# A nanobody against a tail assembly chaperone

The surface that the nanobody covered on its target, a tail assembly chaperone, was formed by helices and a loop, with hydrophobic side chains lying among many acidic ones.

Target: MANVNFDFNKVKRSFMTVTLKDNRRIVVKMPMKKTFEKLTALQEIDTESMTAEDAMDTMGGLCAEILSNNMTRERVTVQEITENYDIEEMEALIDAYMEFAGGVKNDPN

Starting nanobody: DVQLVESGGGLVQPGGSLRLSCAASGRLSFLSTMGWFRQAPGKAREFVVAIRRSGRTFDAVSLEGRFTISRDNAKNTVYLQINSLRPEDTAVYYCASAQRFLSPRLLSPENFDYWGQGTLVTVSS

Residues are numbered sequentially along each chain, without an antibody scheme. The binder's CDR1 lay against the target's T47, M50 and A55, CDR2 faced the acidic E88, E91 and D95, and CDR3 reached L42, Q43, T47, M59 and the C-terminal tail. All structures and binding effects described here were computed, and none was measured.

## 1. L31F and P104G

The binder's L31, in CDR1, rested on target T47, M50 and A55, and P104, in CDR3, on the tail's K105 and N106. With both swaps, predicted affinity decreased.

F31 additionally reached target L42 and M59, but G104 made no steady contact, and two hydrogen bonds to target T47 disappeared. The larger ring may have disturbed the fit, or glycine may have loosened CDR3.

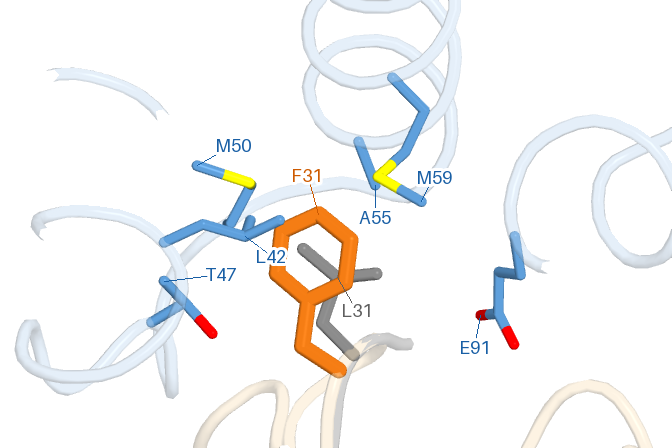
L31F among target L42, T47, M50, A55 and M59, with the old side chain gray, the new one orange and the target blue. Only one of the repeated predictions is pictured each time, with dashes for its possible hydrogen bonds; a bond that most other predictions lack is treated as absent in the text.

## 2. L31F and F101G

The same CDR1 swap was paired with removal of the F101 ring, which lay against target L42, M59 and E91. This mutant was predicted to bind far worse.

It could not be placed reliably on the target. L31F had been less damaging with its previous partner, which suggested that F101 was a hydrophobic anchor.

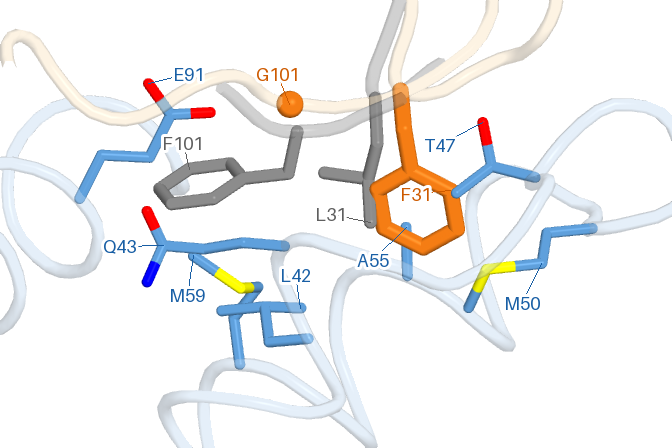
L31F and F101G laid onto the earlier pose, near target L42, T47, M59 and E91.

## 3. R56H and L107I

R56, in CDR2, ran along target E88, E91 and A92 and formed a salt bridge with D95, while binder L107 touched target P108. The modelled interface deteriorated.

H56 only grazed target E91 and D95, and I107 scarcely met the tail. Histidine is shorter than arginine and mostly neutral, a plausible handicap on an acidic helix, although either swap could have been responsible.

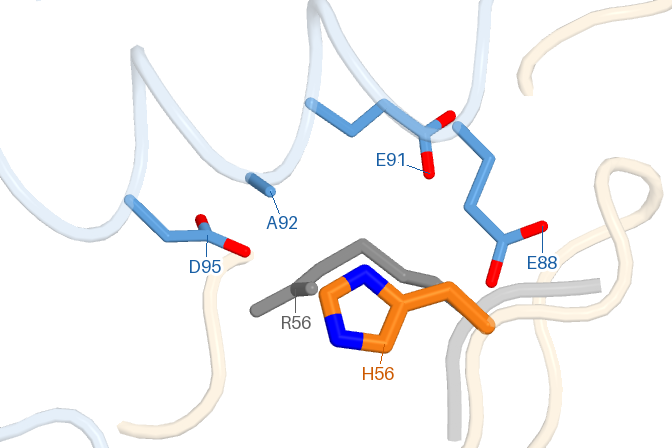
R56H beside target E88, E91, A92 and D95.

## 4. F58K and R100N

The binder's F58, in CDR2, brushed target D95 and N106, and R100, in CDR3, hydrogen-bonded to the backbone of target Q43. The mutant was inferior by the score.

The nanobody adopted a different pose, with K58 salt-bridged to target E48 and N100 hardly touching target E91. The new charge pair apparently did not make up for the original arrangement.

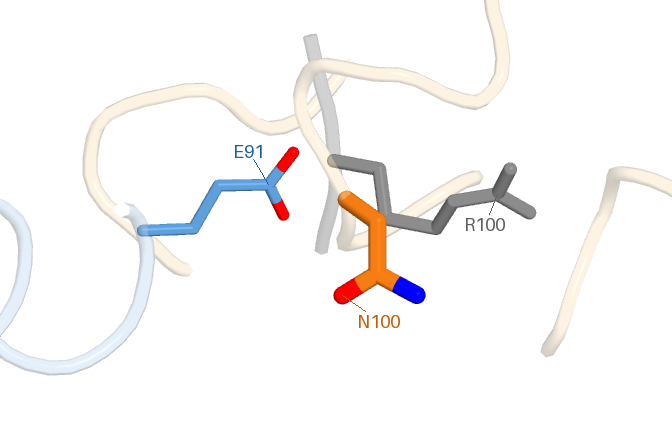
R100N near target E91, with the old binder laid onto the new pose.

## 5. L31I and Q99F

Both swaps faced the target's loop, where binder L31 contacted T47 and M50, and binder Q99 hydrogen-bonded to T47 through its backbone and leaned on E48. Predicted affinity decreased sharply.

No dependable pose emerged. A β-branched isoleucine or a bulky phenylalanine may have upset the close fit that backbone hydrogen bonds require.

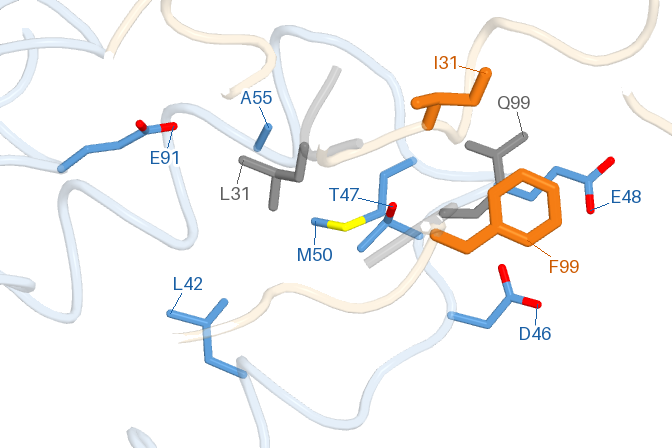
Q99F and L31I laid onto the earlier pose, around target T47, E48, M50 and A55.

## 6. F30L and L31E

In CDR1, F30 covered target A52, A55 and I87, next to L31 on target T47, M50 and A55. The two swaps were predicted to diminish binding greatly.

The model could not settle on a complex. The likelier culprit was glutamate, since burying a charge among nonpolar groups is costly, especially on an already acidic target.

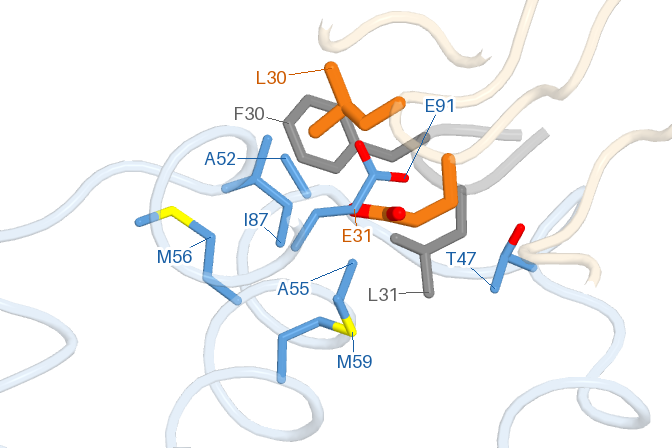
L31E and F30L with target T47, A52, A55, M59 and I87.

## 7. R56V and P104F

This mutant replaced binder R56, the salt-bridge partner of target D95, and binder P104, which sat on target K105 and N106. Predicted affinity was essentially unchanged, and the starting nanobody remained the best design so far.

V56 touched only target E91, whereas F104 spread along the tail from K105 to P108. A gain may have offset a loss, or neither position mattered much.

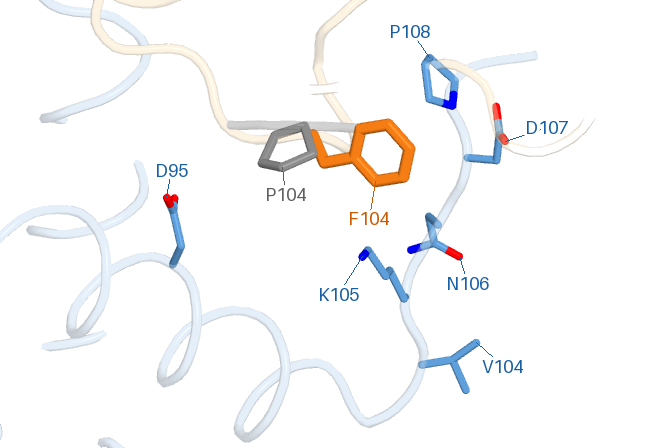
P104F against target V104, K105, N106, D107 and P108.

## 8. S103G and L107F

In CDR3, S103 hydrogen-bonded to target Q43 through both backbone and side chain, and L107 lay on target P108. The modelled interface improved, and both swaps were carried forward.

G103 kept the backbone bond, F107 had no lasting target contact, and binder R100 gained packing on target E44 and I45. Binder S29 lost its bond to the backbone of target T47, so that bond appeared dispensable. Glycine may have let CDR3 settle more closely, but neither swap was tested alone.

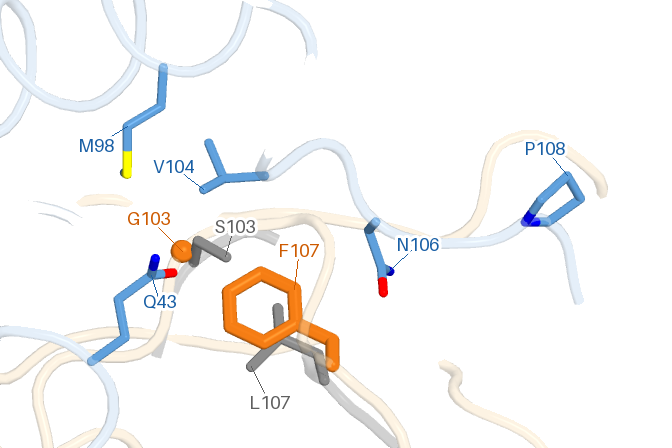
S103G and L107F with target Q43, M98, V104, N106 and P108.

## 9. L106R and S108R

Arginines replaced two CDR3 residues: L106, which touched target Q43, and S108, which had no steady partner. The mutant was about level by the score and was not kept.

R106 formed a salt bridge with target E44, and binder R105 another with target E99, while R108 stayed unengaged. Binder R100 lost its hydrogen bond to target Q43, which may have offset some of the gain.

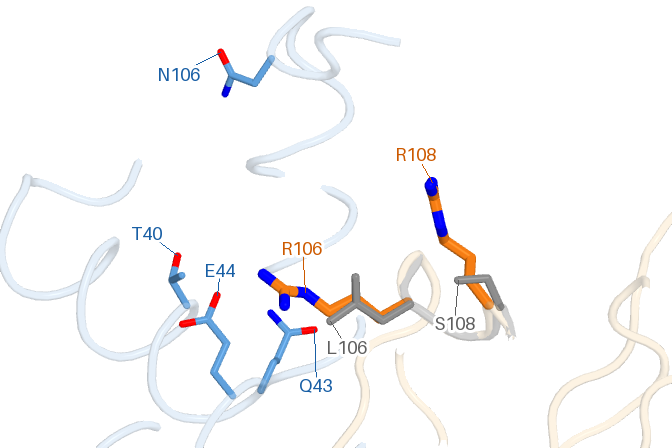
L106R and S108R near target T40, Q43, E44 and N106.

## 10. T33V and L106R

L106, still against target Q43, again became arginine, this time alongside a swap at T33, a CDR1 residue without steady target contact. Predicted affinity increased, making this the best design so far.

The same salt bridges to target E44 and E99 appeared, the same hydrogen bond was lost, and binder P104 now met target D95. V33 remained off the interface. The contrast with the previous mutant suggested either that valine helped indirectly, perhaps by supporting the binder's loops, or that S108R had cancelled a benefit of R106.

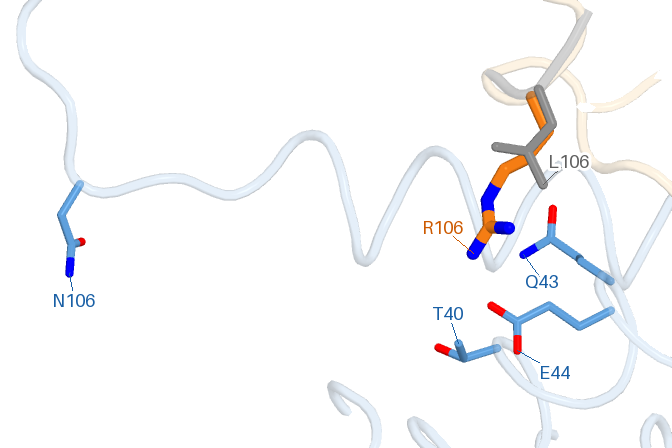
L106R beside target T40, Q43, E44 and N106.

## 11. F58R and L102Y

The binder's F58 now rested on target D95, and L102, in CDR3, only skimmed target Q43. Against the best design so far, this mutant was far inferior by the score.

Its placement became uncertain. The sparse earlier contacts did not explain so large a loss, though either residue may have helped shape the binder itself.

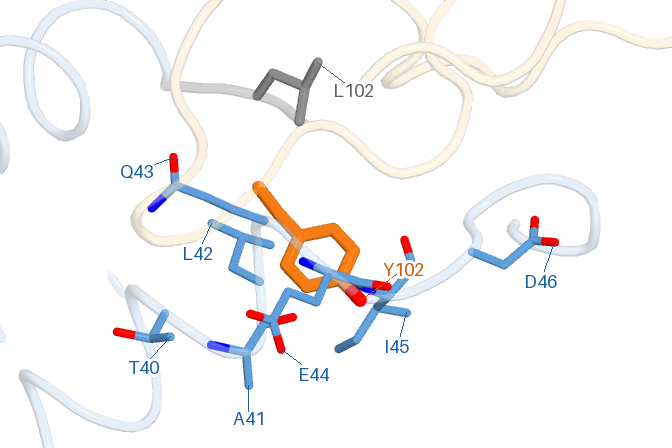
L102Y laid onto the earlier pose, alongside target T40 to D46.

## 12. L31F and V33T

Binder L31, seated on target T47, M50, A55 and M59, was enlarged, and the noncontacting V33 reverted to threonine. The modelled interface deteriorated severely.

F31 again reached target L42, but binder R27 lost its hydrogen bonds to the backbone of target E48 and M50. The ring may have displaced CDR1, with the loss of valine possibly adding to the damage.

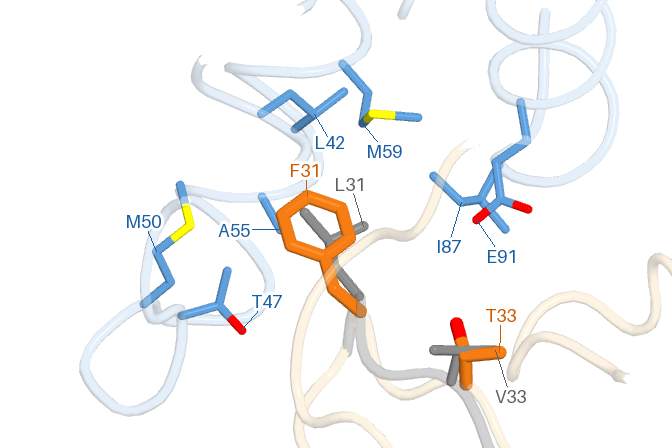
L31F and V33T with target L42, T47, M50, A55 and M59.

## 13. F30L and R56P

Binder F30 still covered target A52, A55 and I87, and R56 still lay along the acidic helix, paired with target D95. This mutant was predicted to bind better, and both swaps were retained.

L30 kept the same partners, while P56 touched only target E88. Binder L31 shifted from target M50 to I87, and binder R52 added packing on target E91. A smaller side chain in CDR1 or a stiffer CDR2 may have improved the seating. The result implied that the salt bridge from R56 was expendable, and pointed to L31E as the problem in mutant 6.

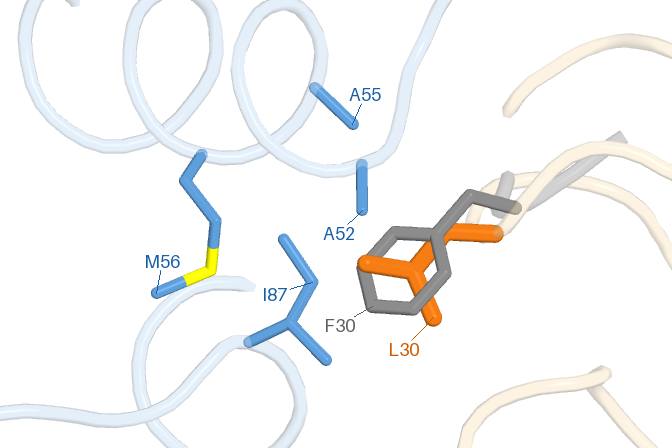
F30L against target A52, A55, M56 and I87.

## 14. P56K and F101I

The binder's P56 touched target E88, while F101 was by now surrounded by target L42, Q43, M59, E91, I94 and M98. A large decrease in predicted affinity followed.

No trustworthy pose was found. Position 56 had already accommodated a long cationic residue, so the probable cause was that isoleucine could not fill the space left by the ring.

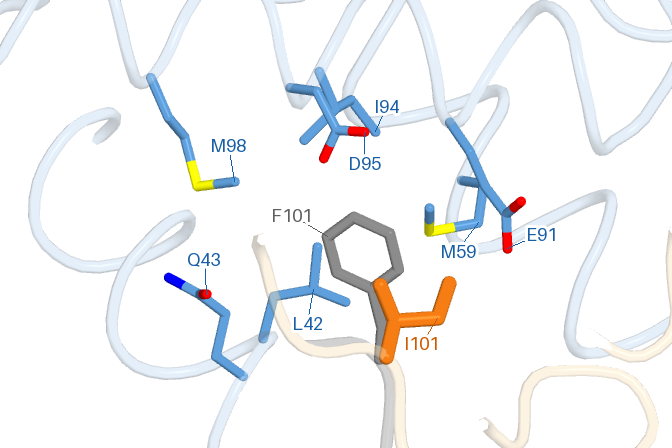
F101I laid onto the earlier pose, among target L42, M59, E91, I94 and M98.

## 15. F58N and R100L

Binder F58 made only glancing contact with target D95, whereas R100 lay on target E44 and I45 and was again hydrogen-bonded to the Q43 backbone. The swaps were predicted to diminish binding heavily.

The complex was too uncertain to read. Leucine's side chain cannot donate a hydrogen bond, which may have mattered, but loss of the F58 ring was also a possible cause.

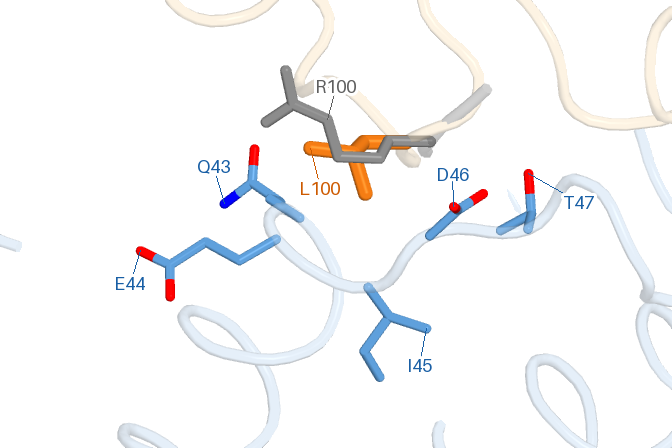
R100L laid onto the earlier pose, next to target Q43, E44 and I45.

## 16. L31V and S54Y

Binder L31 nestled against target T47, A55, M59 and I87, and S54, in CDR2, hydrogen-bonded to target E91. The mutant was predicted to bind much worse.

It had no well-defined position on the target. Valine may have been too short for the hydrophobic patch, or tyrosine too large for the serine's place.

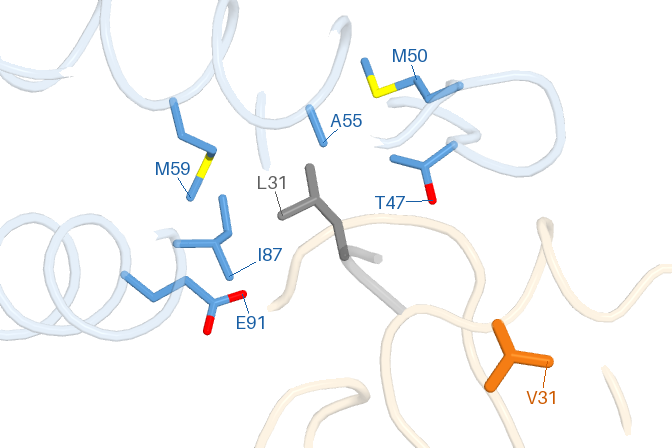
L31V laid onto the earlier pose, near target T47, A55, M59 and I87.

## What the target favored

The best design overall was mutant 13, which carried F30L, T33V, R56P, S103G, L106R and L107F. It had a confidently modelled interface and was predicted to bind far better than the starting nanobody.

Final nanobody: DVQLVESGGGLVQPGGSLRLSCAASGRLSLLSVMGWFRQAPGKAREFVVAIRRSGPTFDAVSLEGRFTISRDNAKNTVYLQINSLRPEDTAVYYCASAQRFLGPRRFSPENFDYWGQGTLVTVSS

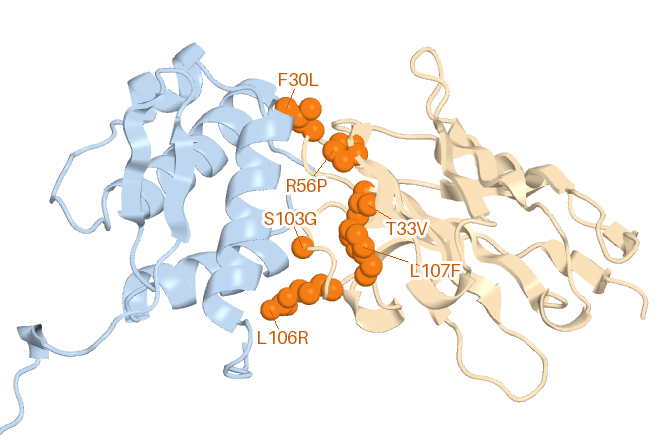
The final complex, with the target pale blue, the binder pale orange and the side chains that differ from the start as orange spheres.

The predictions favored a hydrophobic center of closely matched shape: an aromatic ring at binder position 101 against target L42, M59, I94 and M98, and leucine at 31 against target A55, M59 and I87. Leucine sufficed at binder position 30.

Around that center, the favored binder offered positive charges and hydrogen bonds. Its R52 paired with target E91 and D95, R105 with target E99, and R106 with target E44, while the small S54 bonded to target E91. Binder R27, S29 and the Q99 backbone held the target's loop, and R100 and the G103 backbone held target Q43. Valine at 33, proline at 56 and phenylalanine at 107 accompanied gains despite little or no target contact.

The predictions argued against enlarging, β-branching or charging binder position 31, shrinking F101, or replacing F58 and R100 together. Since swaps always came in pairs, these preferences remained inferences. Extra contacts or salt bridges did not by themselves ensure better predicted binding.